An antibody Fv against a deltaproteobacterial carrier domain

The surface we're looking at ran from a helix dotted with charged and amide side chains into a polar, asparagine-rich loop. It belonged to a carrier domain-containing protein from unclassified Deltaproteobacteria, and an antibody Fv covered it. All structures and binding effects here were predicted by a model, and none was measured.

Here is the target: MPMQQVIQILGDYIKEQYNANLNKQENIFESGIIDSLGFVNLIGFISETFGIEFEPDDLIEDNFYSLERMAQFIGQKKE

And here is the starting Fv: VH: EVQLVESGGGLVQPGGSLRLSCAASGFTSDYFATHWVRQAPGKGLEWVASIRTLPRRTYYADSVKGRFTISADTSKNTAYLQMNSLRAEDTAVYYCAREFEDLDVPGVLAYWGQGTLVTVSS VL: DIQMTQSPSSLSASVGDRVTITCRASQSVGSYLAWYQQKPGKAPKLLIYSADELESGVPSRFSGSRSGTDFTLTISSLQPEDFATYYCQQYRFIPYTFGEGTKVEIK

Co-folded model of the target and the binder:
Amino acid sequence: MPMQQVIQILGDYIKEQYNANLNKQENIFESGIIDSLGFVNLIGFISETFGIEFEPDDLIEDNFYSLERMAQFIGQKKE
Amino acid sequence: EVQLVESGGGLVQPGGSLRLSCAASGFTSDYFATHWVRQAPGKGLEWVASIRTLPRRTYYADSVKGRFTISADTSKNTAYLQMNSLRAEDTAVYYCAREFEDLDVPGVLAYWGQGTLVTVSS
Amino acid sequence: DIQMTQSPSSLSASVGDRVTITCRASQSVGSYLAWYQQKPGKAPKLLIYSADELESGVPSRFSGSRSGTDFTLTISSLQPEDFATYYCQQYRFIPYTFGEGTKVEIK
Repeated sequence: MPMQQVIQILGDYIKEQYNANLNKQENIFESGIIDSLGFVNLIGFISETFGIEFEPDDLIEDNFYSLERMAQFIGQKKE
Repeated sequence: EVQLVESGGGLVQPGGSLRLSCAASGFTSDYFATHWVRQAPGKGLEWVASIRTLPRRTYYADSVKGRFTISADTSKNTAYLQMNSLRAEDTAVYYCAREFEDLDVPGVLAYWGQGTLVTVSS
Repeated sequence: DIQMTQSPSSLSASVGDRVTITCRASQSVGSYLAWYQQKPGKAPKLLIYSADELESGVPSRFSGSRSGTDFTLTISSLQPEDFATYYCQQYRFIPYTFGEGTKVEIK
């Protein structure tokens, strides 16, 4: 699946859940759109949608801070 | 060169229906986000509805929920606005607009059609 | 819904003047703010997005800025072709909302 499509799927999840646009490079943790519970739900969405089982060491801010970074990380995990 | 062309406007009585079309050409992707924005005579701009084609998602202003339906046919590169139970306050020029083709700035209305006039009058 | 309060509603200025139009959001929209120009009988045209990013083909005399929930469109040296109505729009939250417009008249 192209990285552009992954970004699109993630962005539409945010729009549907929070009624908000998020540019692909915006830091989601600084945006004020998502809280700790929202992050847990996002991880669950990614895991279910893309068939990924995250290791505990994967669940760090550096891997999930933007839609673009998430899409890149998802691509890395599916290699 | 990109182009958006609206059609389907006209005069209808209150309670009537119209279907607007927004035909696009010059775009490179089958996947797009199209919005309808209206402008009542002598007034400002009001966002009405939007559709993203993949995943297929639709959004509406409260003023039109339940009465208007946005849809798209990607094979024809065309979006539609079905307007039912029309009221005098729906009288406006209706513009279609598209976002940038990339995903850097979703929600920005980068491309606009010329508009089509809808008049709801007894 | 996010209200966008735009001021002034109209202004008259001379060619060469610096023109400033402001827009205030009722709550934070980040930098998710666009400016559009609309000439009589024409569709709006995108000028600026992301508060301060100039769209391709738009003259460099146009610029945008943000301070918190306050946004400014500046025309550094007004030209005769800049006679138009200008709208801000927030696109952070659905429903997207526009300011009421600022009509700029030359002379």

I'll mark binder residues HC or LC, for heavy or light chain, numbered sequentially along each; residues without a tag are the target's. At the start, the heavy chain's second loop faced the helix around D12 and E16, and its third reached from Q4 to K24. The light chain followed the target loop from N19 to E26. Each variant was built on the best design so far, which I'll call the template.

1. So here's the deal with the HC D104→N / LC E53→T / LC Y91→N / LC F93→Y variant: it was predicted to bind better. HC N104 traded a salt bridge with K24 for a hydrogen bond between their backbones. LC 91 and LC 93 kept their contacts with N21 and A20, LC 53 had no steady partner, and HC R52 gained a hydrogen bond to Q8. I can't credit any single replacement, but together they became the template.

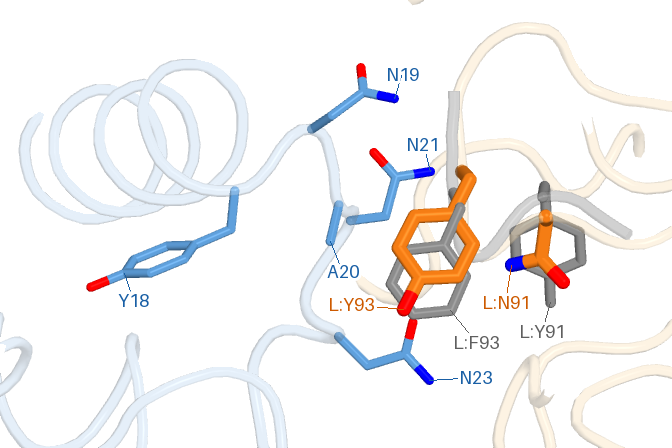
LC F93→Y and LC Y91→N near target N19, A20 and N21, with old side chains gray, new ones orange and target residues blue. The close-ups each come from a single predicted structure, whose polar contacts are dashed; the text follows the consensus of the predictions, so the two can differ.

2. Judged against the template, HC A33→E / HC L103→D / LC V29→I conferred improved predicted binding. HC E33 formed a salt bridge with K15, where alanine had made no lasting contact. HC D103 still lay against Q8 and now hydrogen-bonded to Q4 and Q8, while LC 29 stayed off the target. Carboxylates plausibly suited this patch of lysine and amides. This became the template.

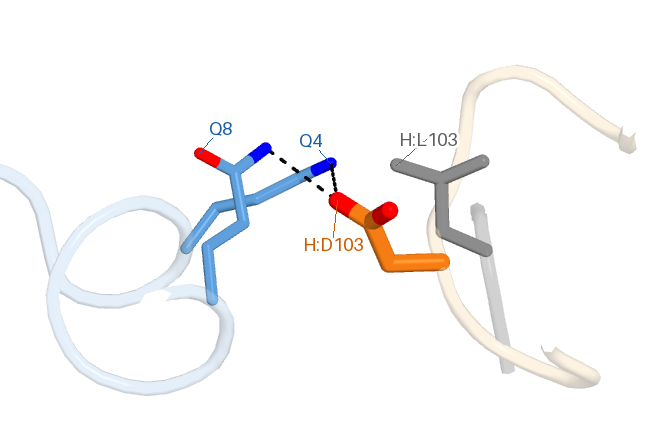
HC L103→D beside target Q4 and Q8.

3. Once HC L54→V / HC Y59→K / LC R92→Q / LC Y96→R were made, the modelled interaction was severely undermined. No reliable bound arrangement emerged, so I can only tell you what was at stake: LC R92's salt bridge to E26, and the tyrosines' hydrogen bonds to E16 and N21.

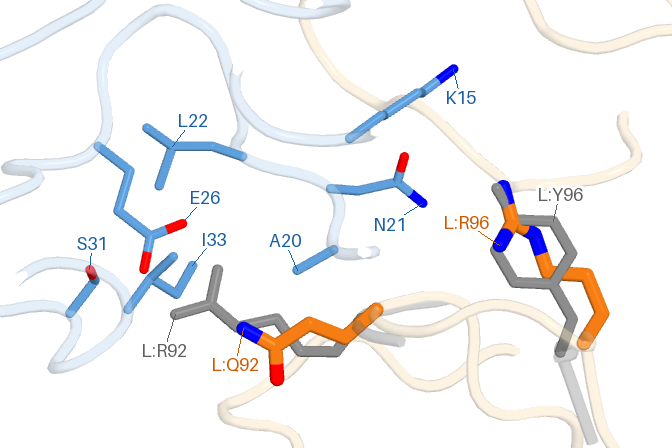
LC R92→Q and LC Y96→R with target N21, E26, S31 and I33.

4. With HC L54→I / HC V108→T / LC D52→S in place, the binder appeared to match the template in predicted binding. HC L54 had only grazed Q5, and none of the new side chains engaged the target, which probably explains the tie. HC P106 lost its backbone hydrogen bond to N21 at no evident cost. The template stayed.

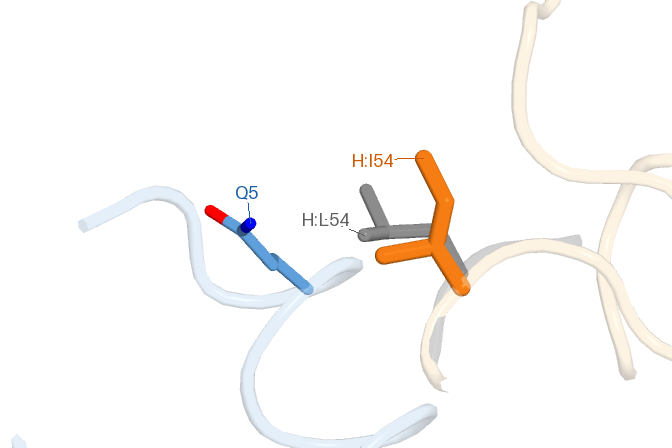
HC L54→I beside target Q5.

5. HC L54→F / HC Y59→E / HC N104→Q weakened predicted binding. HC F54 settled against Q5 and HC Q104 stayed on K24, but HC E59 lost the tyrosine's contacts with K15 and E16. The HC E33 salt bridge went too. An acid so near E16 may have been unwelcome.

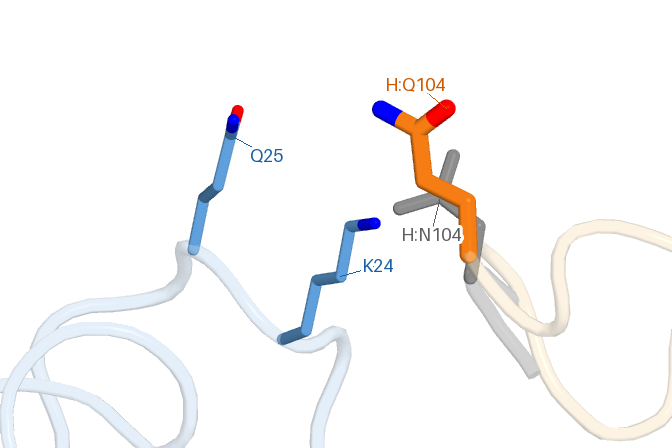
HC N104→Q beside target K24 and Q25.

6. Here's the deal with HC Y59→F / HC D102→N / LC N91→K: computed binding was far worse. HC F59 still leaned on K15 but had no hydroxyl for E16, and HC 102 lost only glancing contacts. LC K91 kept its backbone bond to N21, while HC D103 lost its bond to Q8. These modest changes don't fully explain so large a drop.

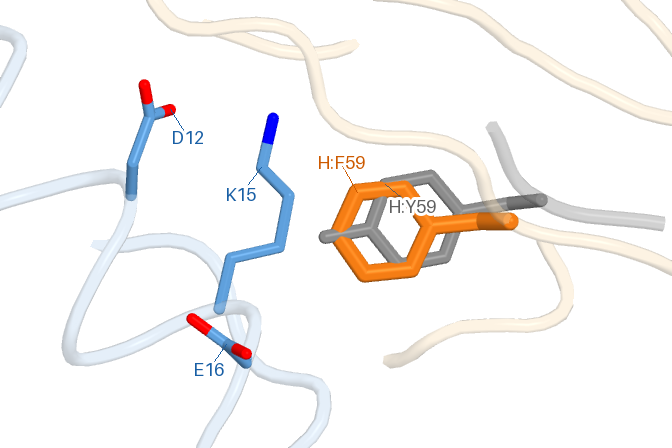
HC Y59→F with target D12, K15 and E16.

7. Compared with the template, HC D103→A / HC P106→W / LC R92→S / LC I94→S gave greatly diminished predicted binding. The Fv could not be placed with any certainty. The old residues had touched the site from Q4 to I33, so trimming three and putting a bulky indole near N21 may have disturbed the whole fit.

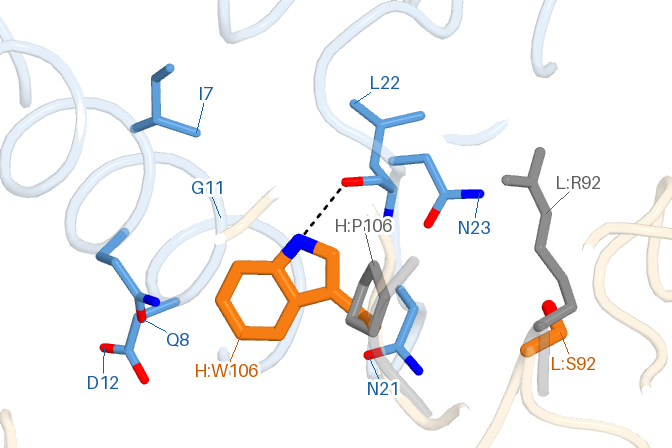
HC P106→W and LC R92→S with target Q8, D12, N21 and N23.

8. Once HC V105→M / LC R92→N / LC Y93→F / LC I94→M went in, the predicted interaction was badly undermined. LC N92 kept the backbone pairing with N21 but lost E26, S31 and I33, presumably for want of arginine's reach and charge. LC M94 lost K15 and the backbone pairing with N19. Contacts at the other two positions were unchanged.

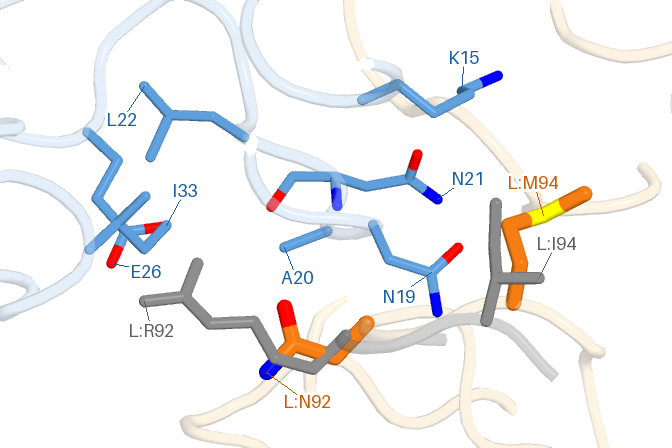
LC R92→N and LC I94→M with target K15, N19, N21, E26 and I33.

9. With HC Y59→F / HC P106→R / LC R92→G / LC Y93→S in place, the binder was predicted to fall far short of the template. HC R106 found a salt bridge with D12, but sat near the like charge of K15. LC G92 retained only the backbone pairing with N21, LC S93 swapped A20 for a bond to N19, and HC F59 touched E16 without hydrogen bonding. Apparently the gains didn't cover the losses.

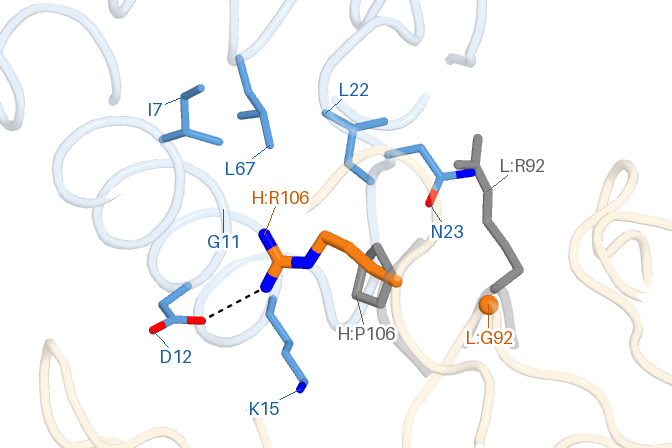
HC P106→R and LC R92→G with target G11, D12, K15 and N23.

10. LC Y32→R / LC N91→K / LC Y93→F / LC I94→L sharply weakened predicted binding. There was no trustworthy complex to inspect. LC Y32 had spread its ring across N21, L22, N23 and E26; losing it while crowding new positive charges near LC R92 may have been too much.

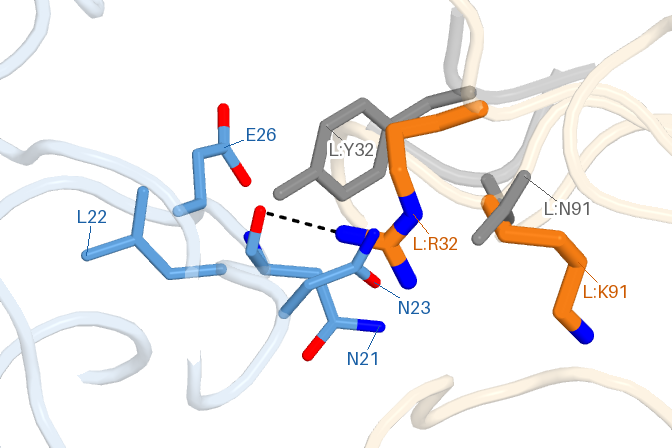
LC Y32→R and LC N91→K with target N21, L22, N23 and E26.

11. So here's the story with HC V105→T / HC G107→Q / LC Y32→K: it was expected to bind about the same. LC K32 touched N21 and hydrogen-bonded to N23, but let go of L22 and E26. HC T105 and HC Q107 turned faint contacts with N23 and N21 into proper packing, perhaps compensating. These replacements weren't carried forward.

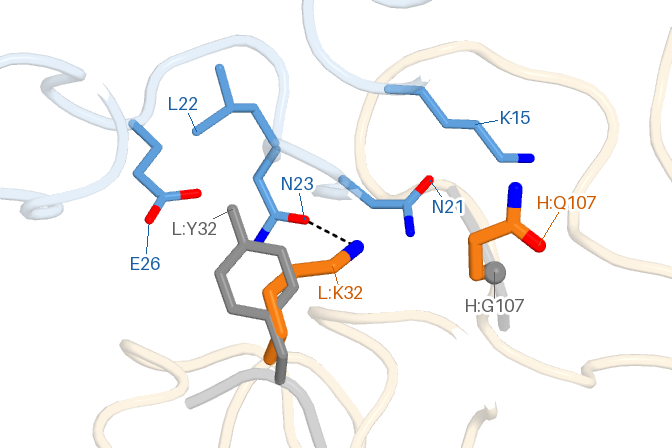
LC Y32→K and HC G107→Q with target N21, N23 and E26.

12. Judged against the template, HC R52→Y / HC E101→G / HC D102→K / LC Y93→N conferred much poorer computed binding. HC Y52 lay against K15, HC G101 still skimmed Q4, and the HC K102 backbone bonded to Q4. LC N93 left A20 for the N19 backbone. Removing arginine from beside K15 sounds helpful, but HC E33 lost its salt bridge there and HC D103 its bond to Q8, which may have mattered more.

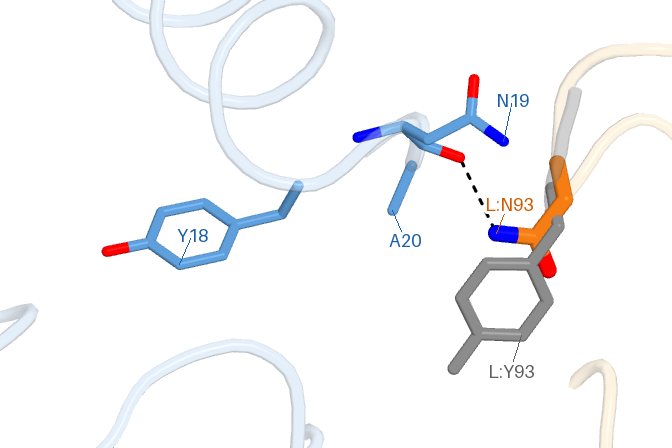
LC Y93→N with target Y18, N19 and A20.

13. Once HC L54→T / HC E101→S / HC D102→I / LC Y32→H were made, the modelled interaction was weakened. The smaller ring of LC H32 held E26 but gave up N21, L22 and N23, a plausible source of the loss. HC 101 and HC 102 shed only marginal contacts, and Q8 gained a hydrogen bond from the HC T54 backbone while losing that from HC D103.

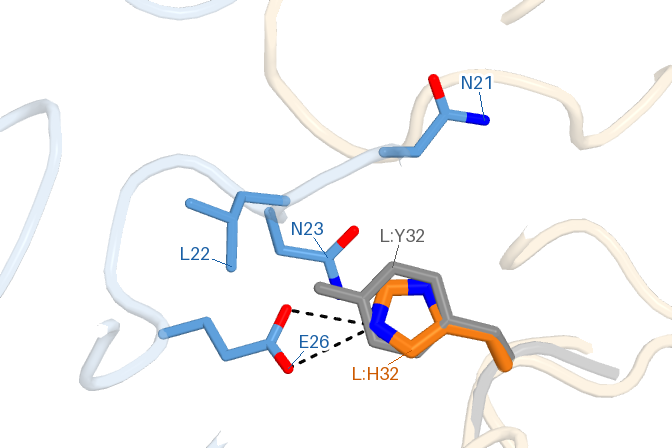
LC Y32→H with target N21, L22, N23 and E26.

14. With HC R57→D / HC D102→E / HC N104→D / LC Y32→P in place, the modelled binder underperformed the template by a wide margin. HC D57 lost the salt bridges to D12 and E16, and LC P32 merely brushed E26. HC E102 remained peripheral. HC D104 recovered its salt bridge with K24, but that seemingly couldn't offset damage at both helix and loop.

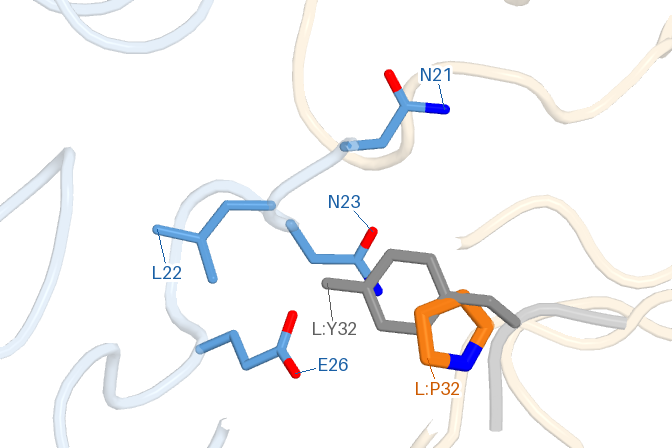
LC Y32→P with target N21, L22, N23 and E26.

15. HC Y31→N / HC R52→Q / HC R57→D weakened computed binding. HC N31 picked up Q8, and HC Q52 hardly reached the helix. HC D57 put negative charge beside D12 and E16, where arginine had paired with both, so repulsion likely contributed. HC Y59 also lost its bond to E16.

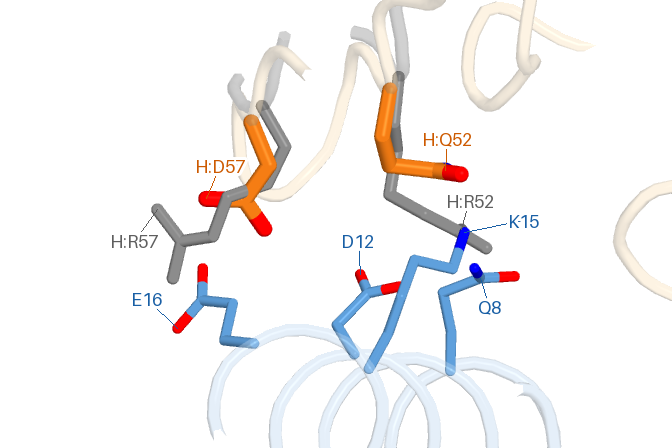
HC R57→D and HC R52→Q with target Q8, D12, K15 and E16.

16. Here's the deal with HC T34→I / HC R57→M / LC N91→Y / LC Y96→D: it was predicted to bind worse. HC M57 rested on D12 and E16 without salt bridges, HC I34 stayed clear, and LC Y91 kept its backbone bond. LC D96 lost the tyrosine's hydrogen bond to N21, and HC E33, HC Y59 and HC P106 all lost polar contacts, so the blame was hard to assign.

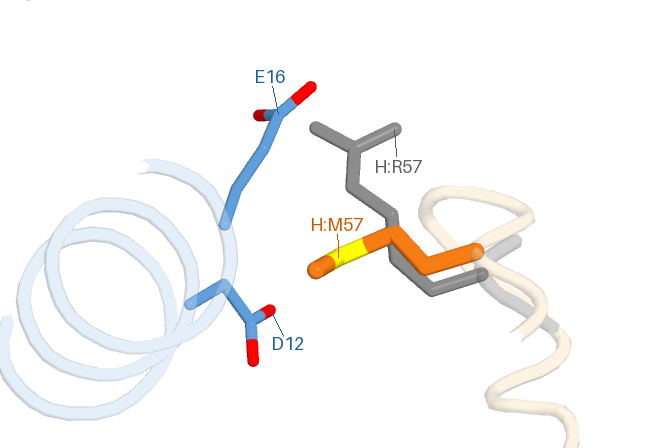
HC R57→M beside target D12 and E16.

17. Set against the template, HC S29→I / HC R57→M / LC G30→S conferred improved predicted binding. HC M57 lay against D12, and HC R52 took over that salt bridge, so one arginine may have sufficed. HC I29 made no steady contact, LC S30 just grazed E26, and HC D103 let go of Q8. The contacts don't really explain the gain, though it suggested that methionine alone hadn't sunk the previous variant. This became the template.

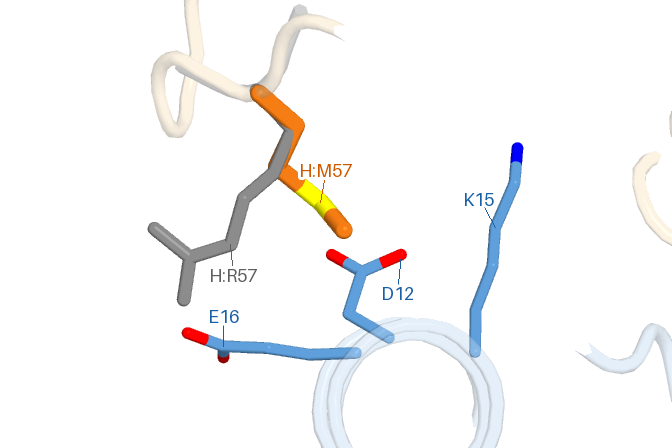
HC R57→M with target D12, K15 and E16.

18. Once HC L54→I / LC Y93→M / LC Y96→W were made, the predicted interaction was undermined. HC I54 stayed at the fringe of Q8, and LC M93 still covered A20. LC W96 pressed against K15 and N21 but lost the hydrogen bond to N21, hinting that the hydroxyl was worth more than extra bulk.

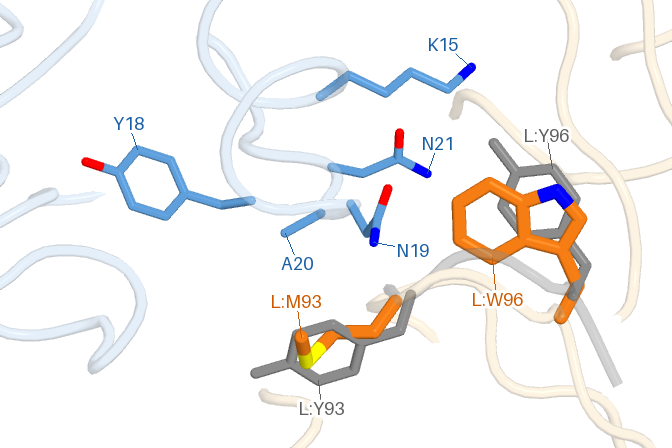
LC Y93→M and LC Y96→W with target K15, A20 and N21.

That left variant 17 as the overall best, with far better predicted binding than the start. It combined the replacements from variants 1, 2 and 17.

Here is its sequence: VH: EVQLVESGGGLVQPGGSLRLSCAASGFTIDYFETHWVRQAPGKGLEWVASIRTLPRMTYYADSVKGRFTISADTSKNTAYLQMNSLRAEDTAVYYCAREFEDDNVPGVLAYWGQGTLVTVSS VL: DIQMTQSPSSLSASVGDRVTITCRASQSISSYLAWYQQKPGKAPKLLIYSADTLESGVPSRFSGSRSGTDFTLTISSLQPEDFATYYCQQNRYIPYTFGEGTKVEIK

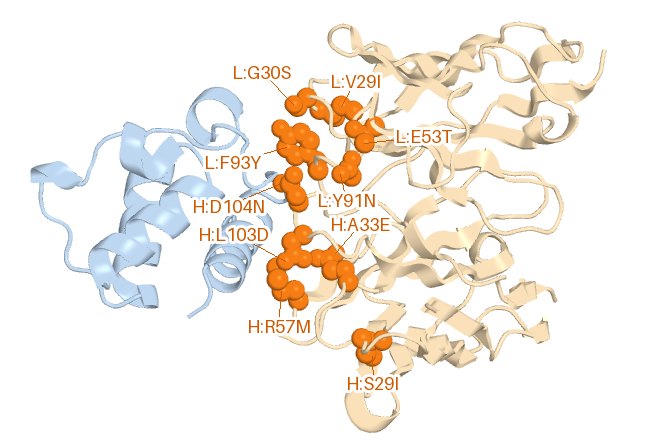
The whole final complex, with the target pale blue, the binder pale orange and side chains that differ from the start as orange spheres.

So what did this target want? Replacements always came in groups, so take these as patterns. Along the target loop, the predictions favored arginine at LC 92, reaching E26, S31 and I33, and isoleucine at LC 94 against K15. They favored tyrosine at LC 96 for its bond to N21, at LC 93 over A20, and at LC 32 across N21, N23 and E26, although lysine at LC 32 was tolerated alongside new heavy-chain packing. HC P106 and HC N104 completed the hold from N21 to K24.

Along the helix, they favored complementary polar chemistry: an acid at HC 33 for K15, aspartate at HC 103 for Q4, and arginine at HC 52 for D12, with HC Y59 and HC M57 supplying packing. They argued against acids at HC 57 or HC 59, lysine at LC 91, bulky side chains at HC 106, and histidine or proline at LC 32. Above all, they favored keeping LC R92, since every variant without it was predicted to bind far worse.